# Mutating a minibinder against a discoidin domain-containing protein

The binder covers a patch of strands and neighbouring loops, where hydrophobic side chains lie among polar groups and exposed backbone. This surface belongs to a discoidin domain-containing protein from the Terrabacteria group, and the binder is a helical miniprotein of 73 residues.

Target sequence, possibly one domain of the protein: MNILDRANYSDVTISPQQDPEPQPRPNLALGKPATASTSAGSTPGLAVDGNVSTRWGSERTDDQWFQVDLGAPTSVRGVTMLWEAAYARSYALQVSDDGTSWRDVRSTTAGAGGVETVDFAPTTTRYVRMPGIQRATQYGYSLWEFQVH

Starting binder: DEEFEKIMEEAKEYLTEKQLKFIFELMEKIAKSKDPEKEYQKARKYLRKNVKDEEMLFYFEKFLAIFMLYLMQ

This is the structural model for those sequences.
């Protein structure tokens, strides 16, 4: 039995007011090299492998980051994070052309966990980074997926 | 579609039929909402407050998050 039929999901196609230009949201980070400040028994690549059942996890301090190398200058306009229970209450999203000089494109002190999509003005960049500022739990940050749009 | 269906079929390995019905009702409410992201976060808050079994909460949150990711595509 299709789980979507039980959830009455067939009505999704009748929501034309969502966006008159509904674009697929390609994940520009899929399969790209990922690095992080630390990894606690997992690797950063597990957050960009397209497998929502694998995750990256950091050590247990507020000052941790996750980043992805898109491989070339790329126009980006947003990030979707699929947080595990160990999410960030405060974090920034940063971009870089060289992987060493970073500028903020967004920050928040109201991170909610779960699936969070953060949009920002389109910018051309090669690297995208999420530096955590304050953990929401006593555990490290953990992401099932980090997508760039 | 195919990947989403595989993941939801996996949910049957971890959730009882009553638990599946419960999570499906949350998904339906989210999908029918004028603001699905707000409804999703409301559902998460409800689950974290009311579901005491950590393993069940983990799977509810996981499958709800997967549903939400699919819905946003």
């Amino acid at each position: 039995m299709n789980i979507l039929d039980r959830a009455n999901y067939s009505d999704v196609t009748i929501s034309p007011q969502q966006d008159p230009e509904p674009q697929p949201r390609p994940n520009l980070a899929l399969g790209k090299p990922a690095t992080a400040s630390t990894s606690a028994g997992s690797t950063p690549g597990l957050a960009v492998d397209g497998n929502v059942s694998t995750r990256w996890g950091s050590e247990r301090t507020d000052d941790q980051w996750f980043q992805v190398d898109l491989g070339a200058p790329t126009s980006v306009r947003g990030v979707t994070m699929l947080w595990e229970a160990a999410y960030a209450r405060s974090y920034a999203l940063q971009v870089s052309d060289d992987g060493t000089s970073w500028r903020d494109v967004r920050s928040t002190t109201a991170g909610a966990g779960g699936v969070e999509t953060v949009d920002f003005a389109p910018t051309t960049t090669r690297y995208v980074r999420m530096p955590g500022i304050q953990r929401a739990t006593q555990y490290g940050y953990s992401l099932w997926e980090f997508q760039v749009h | 579609d195919e990947e989403f269906e595989k993941i939801m079929e996996e949910a049957k390995e971890y959730l009882t039929e009553k638990q599946l019905k419960f999570i499906f009702e949350l998904m339906e409410k989210i999908a029918k909402s004028k603001d699905p992201e707000k409804e999703y976060q409301k559902a998460r808050k409800y689950l974290r407050k009311n579901v005491k079994d950590e393993e069940m909460l983990f799977y509810f949150e996981k499958f709800l998050a997967i549903f939400m990711l699919y819905l946003m595509q």

Every structure and outcome here is computed, not measured. Each round makes one mutation in the template, the best design so far, and is compared with it.

## Round 1: Y70W

What happens when tryptophan replaces tyrosine in the binder's fourth helix? Predicted binding is essentially unchanged. Y70 has no consistent contact, whereas W70 rests on target S15 and P16. The binder shifts, bringing its F67 against target I14 but taking its M72 off target V115, so gains and losses may cancel. The template keeps Y70.

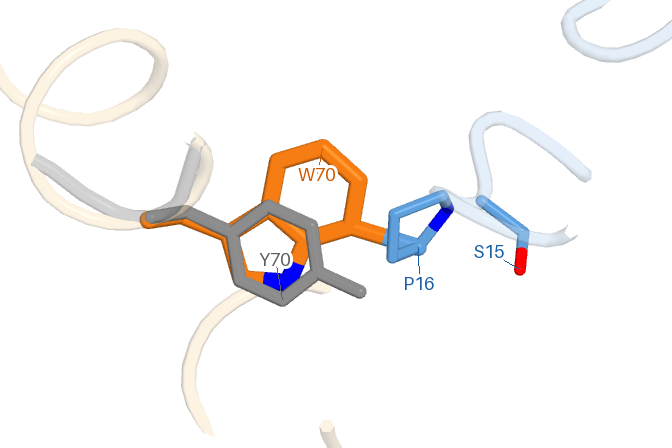
Y70W by target S15 and P16, with the old binder overlaid on the new pose: old side chain gray, new one orange, target residues blue. Each close-up shows one of several predicted models, with close polar atoms joined by dashes; the text follows the consensus of the predictions, so the two can differ.

## Round 2: L69F

How does phenylalanine compare with leucine one position earlier? It ranks better. L69 only grazes target V52, T80 and Q147, while F69 lies against these and also L82 and V115. The larger ring probably fills this mostly hydrophobic patch more fully.

As the pose adjusts, binder I7 and Y70 reach target V52. Binder Q41 loses its hydrogen bond to the target's G113 backbone, and binder R44 leaves G114. L69F joins the template.

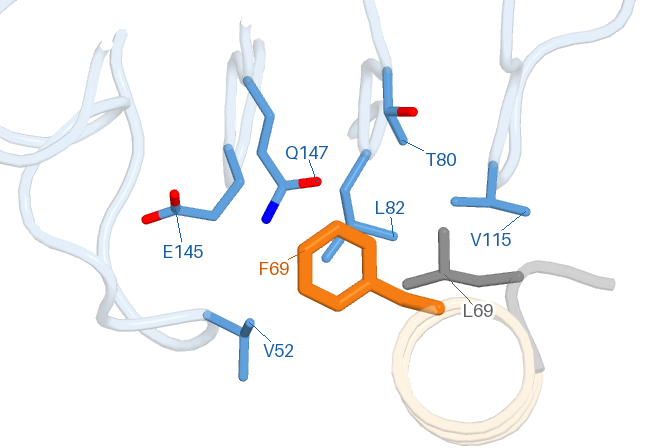
L69F among target V52, T80, L82, V115, E145 and Q147.

## Round 3: F69H

What does histidine do here? The design ranks far worse. The phenylalanine contacts around target V52, L82 and V115 give way to an uncertain placement of the binder. A smaller, polar ring likely suits these greasy neighbours poorly, and F69 stays.

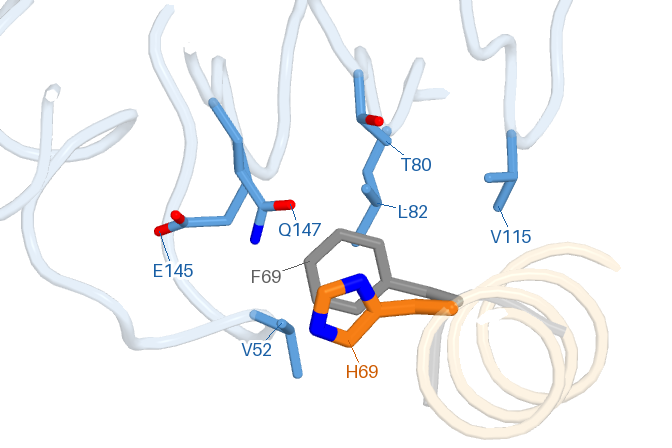
F69H with target V52, T80, L82, V115, E145 and Q147.

## Round 4: R44L

How does leucine fare in place of arginine in the third helix? It ranks about the same. R44 hydrogen-bonds to the backbone of target A112 and G113, which L44 merely brushes. In the shifted pose, binder R48 bonds to the A112 backbone, perhaps compensating. R44 remains.

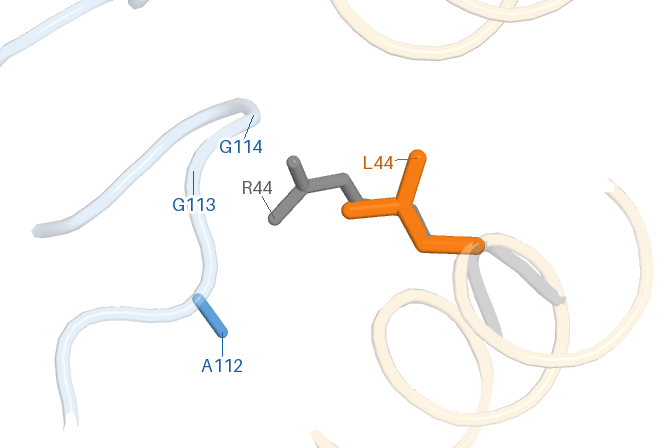
R44L beside target A112, G113 and G114, with the old binder overlaid on the new pose.

## Round 5: M56V

What follows from valine near the start of the fourth helix? The ranking hardly moves. Neither side chain holds a contact with the target. The binder shifts, separating its F58 from target E84 and its F69 from target V115, at no evident cost. M56V is not kept.

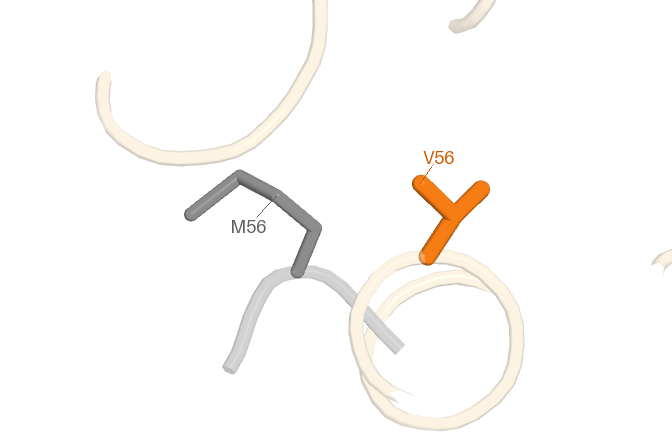
M56V, with no target residue near enough to draw.

## Round 6: F69T

And with threonine at position 69? Predicted binding is greatly reduced. No reliable pose emerges, and a short, polar side chain presumably cannot span the patch from target V52 to V115 as phenylalanine does. The template retains F69.

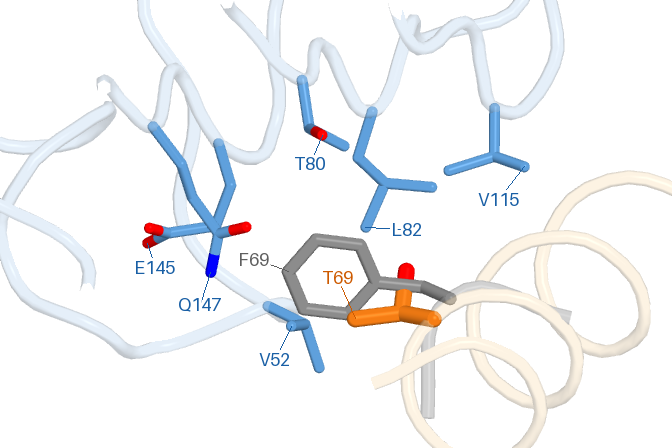
F69T overlaid on the template's pose, with target V52, T80, L82, V115, E145 and Q147.

## Round 7: A65W

What if an alanine in the fourth helix becomes tryptophan? The variant ranks far worse. A65 lightly touches target L82, G114 and V115, but with W65 the binder's position is uncertain. That light touch may reflect a gap too narrow for a large ring. A65 stays.

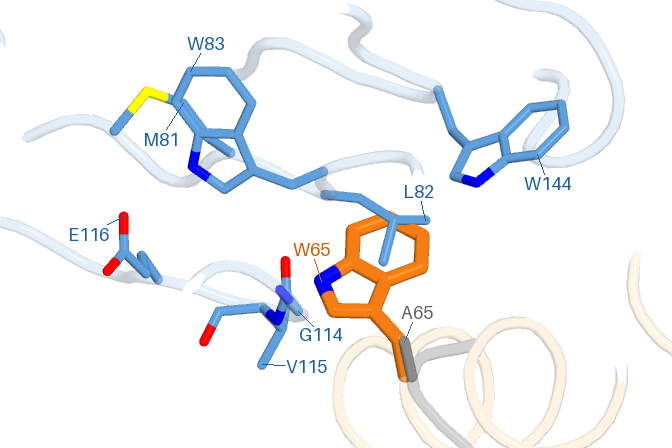
A65W overlaid on the template's pose, near target L82, W83, G114, V115 and W144.

## Round 8: A65Y

How does tyrosine do there? Predicted binding is sharply reduced. Again the binder has no dependable placement, consistent with a ring crowding target L82, G114 and V115 where a methyl group fits. The mutation is dropped.

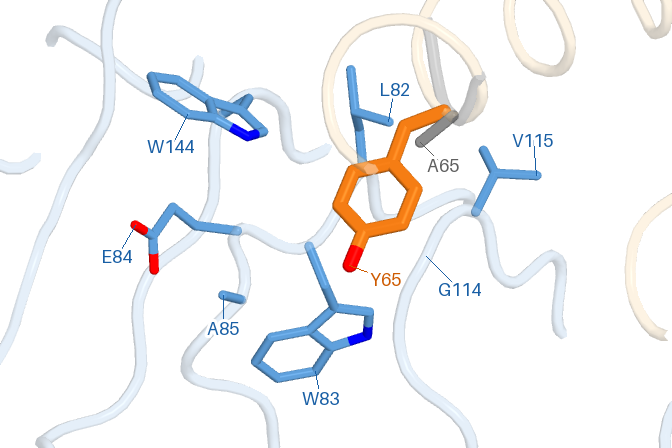
A65Y overlaid on the template's pose, near target L82, W83, E84, G114, V115 and W144.

## Round 9: Y40I

What does isoleucine do in place of the third helix's Y40? It ranks far worse. Y40 both leans on target V115 and hydrogen-bonds to its backbone. Isoleucine is shorter and lacks the hydroxyl, which may be why no convincing complex is predicted. Y40 is retained.

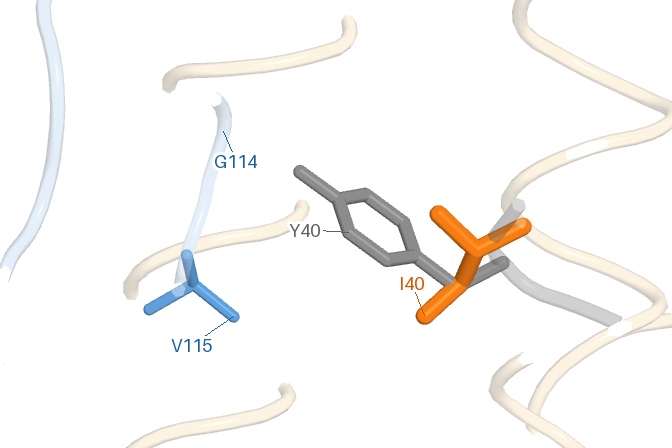
Y40I overlaid on the template's pose, beside target G114 and V115.

## Round 10: F69Y

What difference does a hydroxyl on the ring at 69 make? The design ranks worse, though by less than with histidine or threonine. Its pose is uncertain too. Tyrosine keeps the ring, but its polar tip may be hard to accommodate where F69 meets target T80, L82 and Q147. Phenylalanine stays.

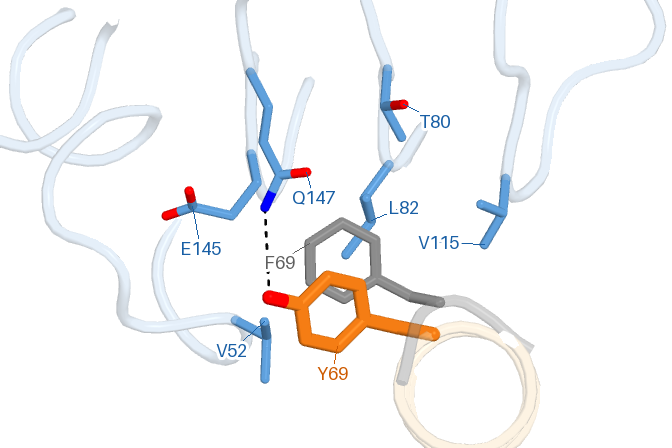
F69Y among target V52, T80, L82, V115, E145 and Q147.

## Round 11: A65K

How does a flexible lysine compare with alanine at 65? Predicted binding is much reduced, and the binder cannot be placed reliably. Lysine would bring both length and charge beside target L82 and V115. Since uncharged rings also fare badly, size is the likeliest shared cause. The template keeps A65.

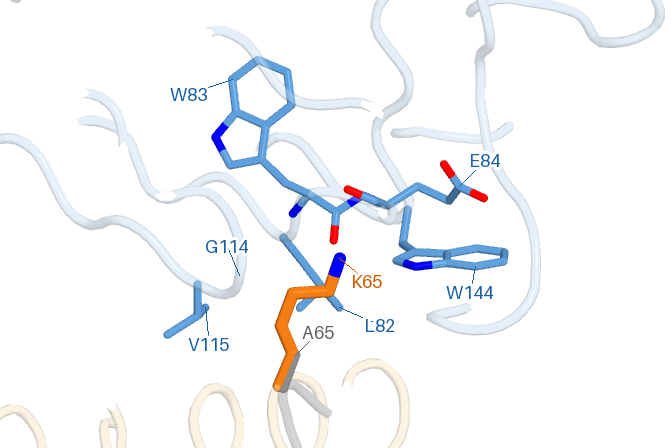
A65K overlaid on the template's pose, near target L82, W83, E84, G114, V115 and W144.

## Round 12: Q73E

What happens when the binder's terminal glutamine becomes glutamate? It ranks worse. Q73 only skims target P24 and Q147, yet the variant's pose is doubtful. Such faint contacts do not explain the drop, though negative charge near target E145 might contribute. Q73 remains.

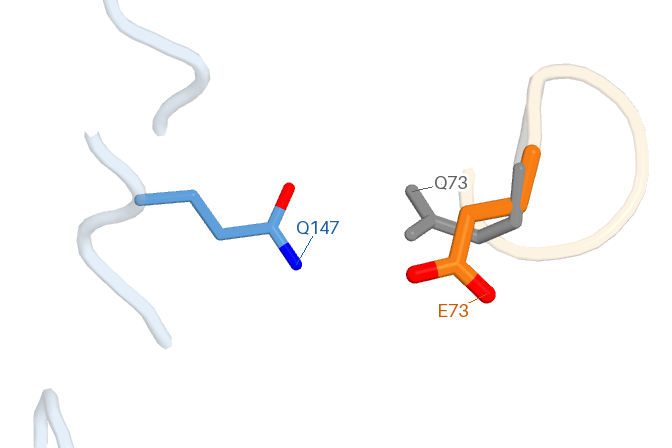
Q73E overlaid on the template's pose, beside target Q147.

## Round 13: K45E

What does reversing a charge in the third helix do? Predicted binding is about unchanged. The pose shifts, but neither K45 nor E45 engages the target consistently, so this charge appears to matter little. The template stays as it is.

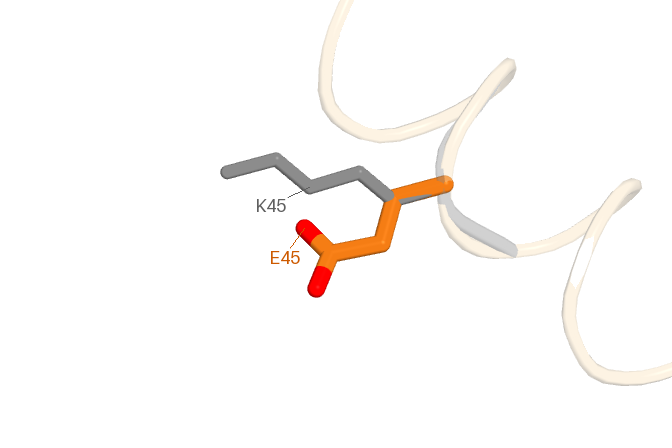
K45E with the old binder overlaid on the new pose and no target residue near enough to draw.

## Round 14: F58T

How does threonine fare in place of the fourth helix's F58? Predicted binding is greatly improved. F58 lies against target E84 and W144, whereas T58 makes no lasting contact. The binder repositions, and its Q73 gains a hydrogen bond to target Q147. Removing the ring may let the helix settle more favorably, although the contacts alone hardly explain so large a gain. F58T is carried forward.

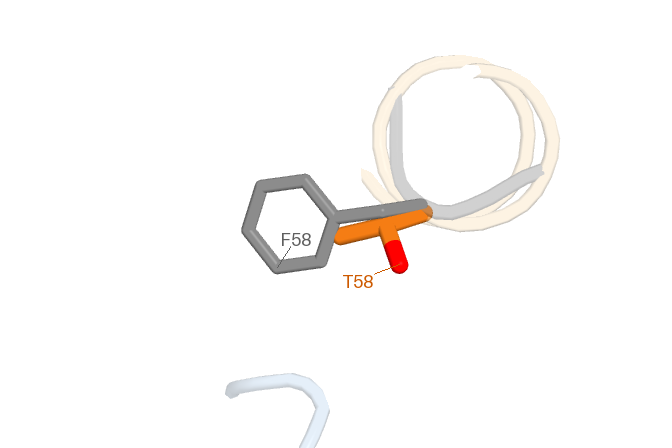
F58T with the old binder overlaid on the new pose and no target residue near enough to draw.

## Round 15: E28D

What comes of shortening a glutamate in the second helix? The design ranks about level with the template. E28 grazes target I14, while D28 meets target V12 in a shifted pose. Trading one peripheral contact for another seems to count for little, and E28 stays.

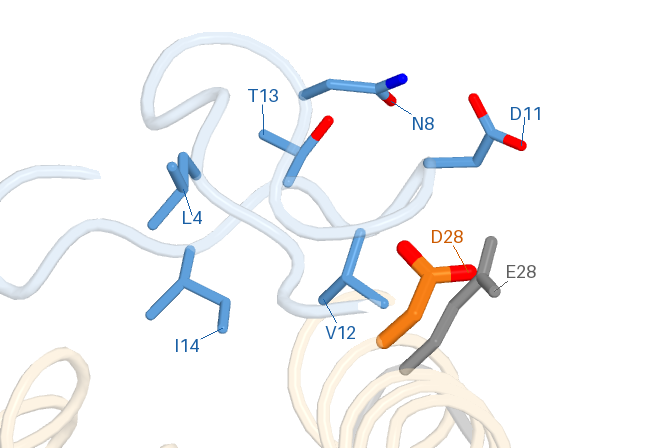
E28D near target L4, N8, D11, V12, T13 and I14.

## Round 16: K62Q

What does glutamine do in place of the fourth helix's K62? It ranks better. K62 rests on target W144. Q62 hydrogen-bonds to W144 and to the backbone of target W83, and lies against E84. An amide can both donate and accept hydrogen bonds, which plausibly suits this site better than lysine's charged tip.

With the accompanying shift, binder E3 bonds to target S53, while binder I7 and I66 leave target V52. K62Q enters the template.

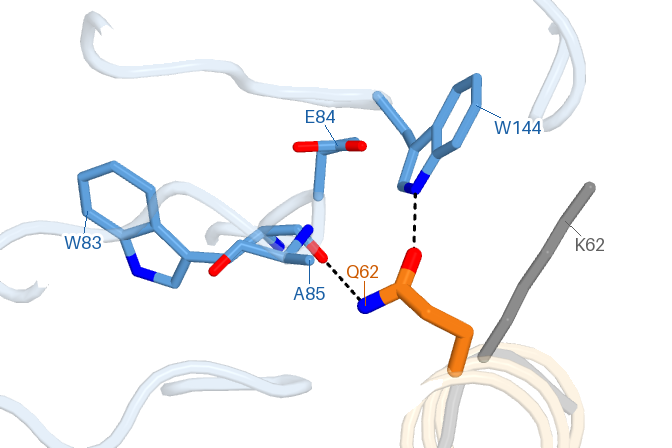
K62Q with target W83, E84, A85 and W144.

## What this target wants

The best design combines L69F, F58T and K62Q. It ranks far better than the start, and its interface is predicted with confidence.

Final binder: DEEFEKIMEEAKEYLTEKQLKFIFELMEKIAKSKDPEKEYQKARKYLRKNVKDEEMLTYFEQFLAIFMFYLMQ

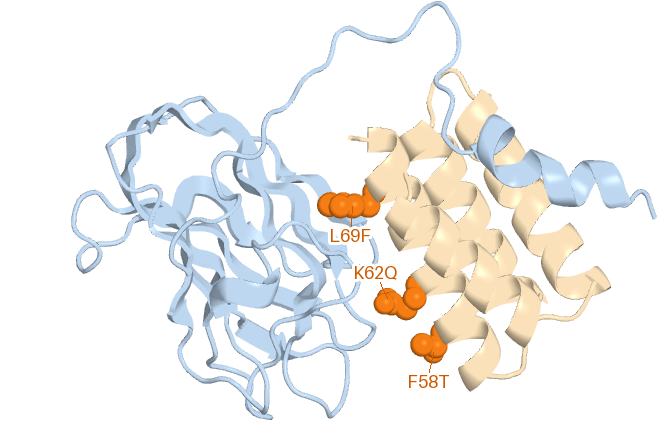
The whole final complex, with the target pale blue, the binder pale orange and side chains that differ from the start as orange spheres.

The predictions favor a hydrophobic centre on the binder's fourth helix. F69 spans target V52, T80, L82, V115, E145 and Q147, flanked by binder M68 and M72 on V115 and Y70 on V52. Position 65, against target G114, does best as a small alanine.

Around this centre, they favor hydrogen-bonding side chains: Y40 for the target's V115 backbone, Q62 for its W83 backbone and W144, and neutral Q73 for its Q147. Binder E3 and R44 add bonds to target S53 and the A112–G113 backbone, although R44 can be replaced with little effect.

The predictions argue against bulk at 65, smaller or more polar residues at 69, isoleucine at 40 and glutamate at 73. At 58 they prefer a small threonine to phenylalanine, even though only the ring holds a contact with the target.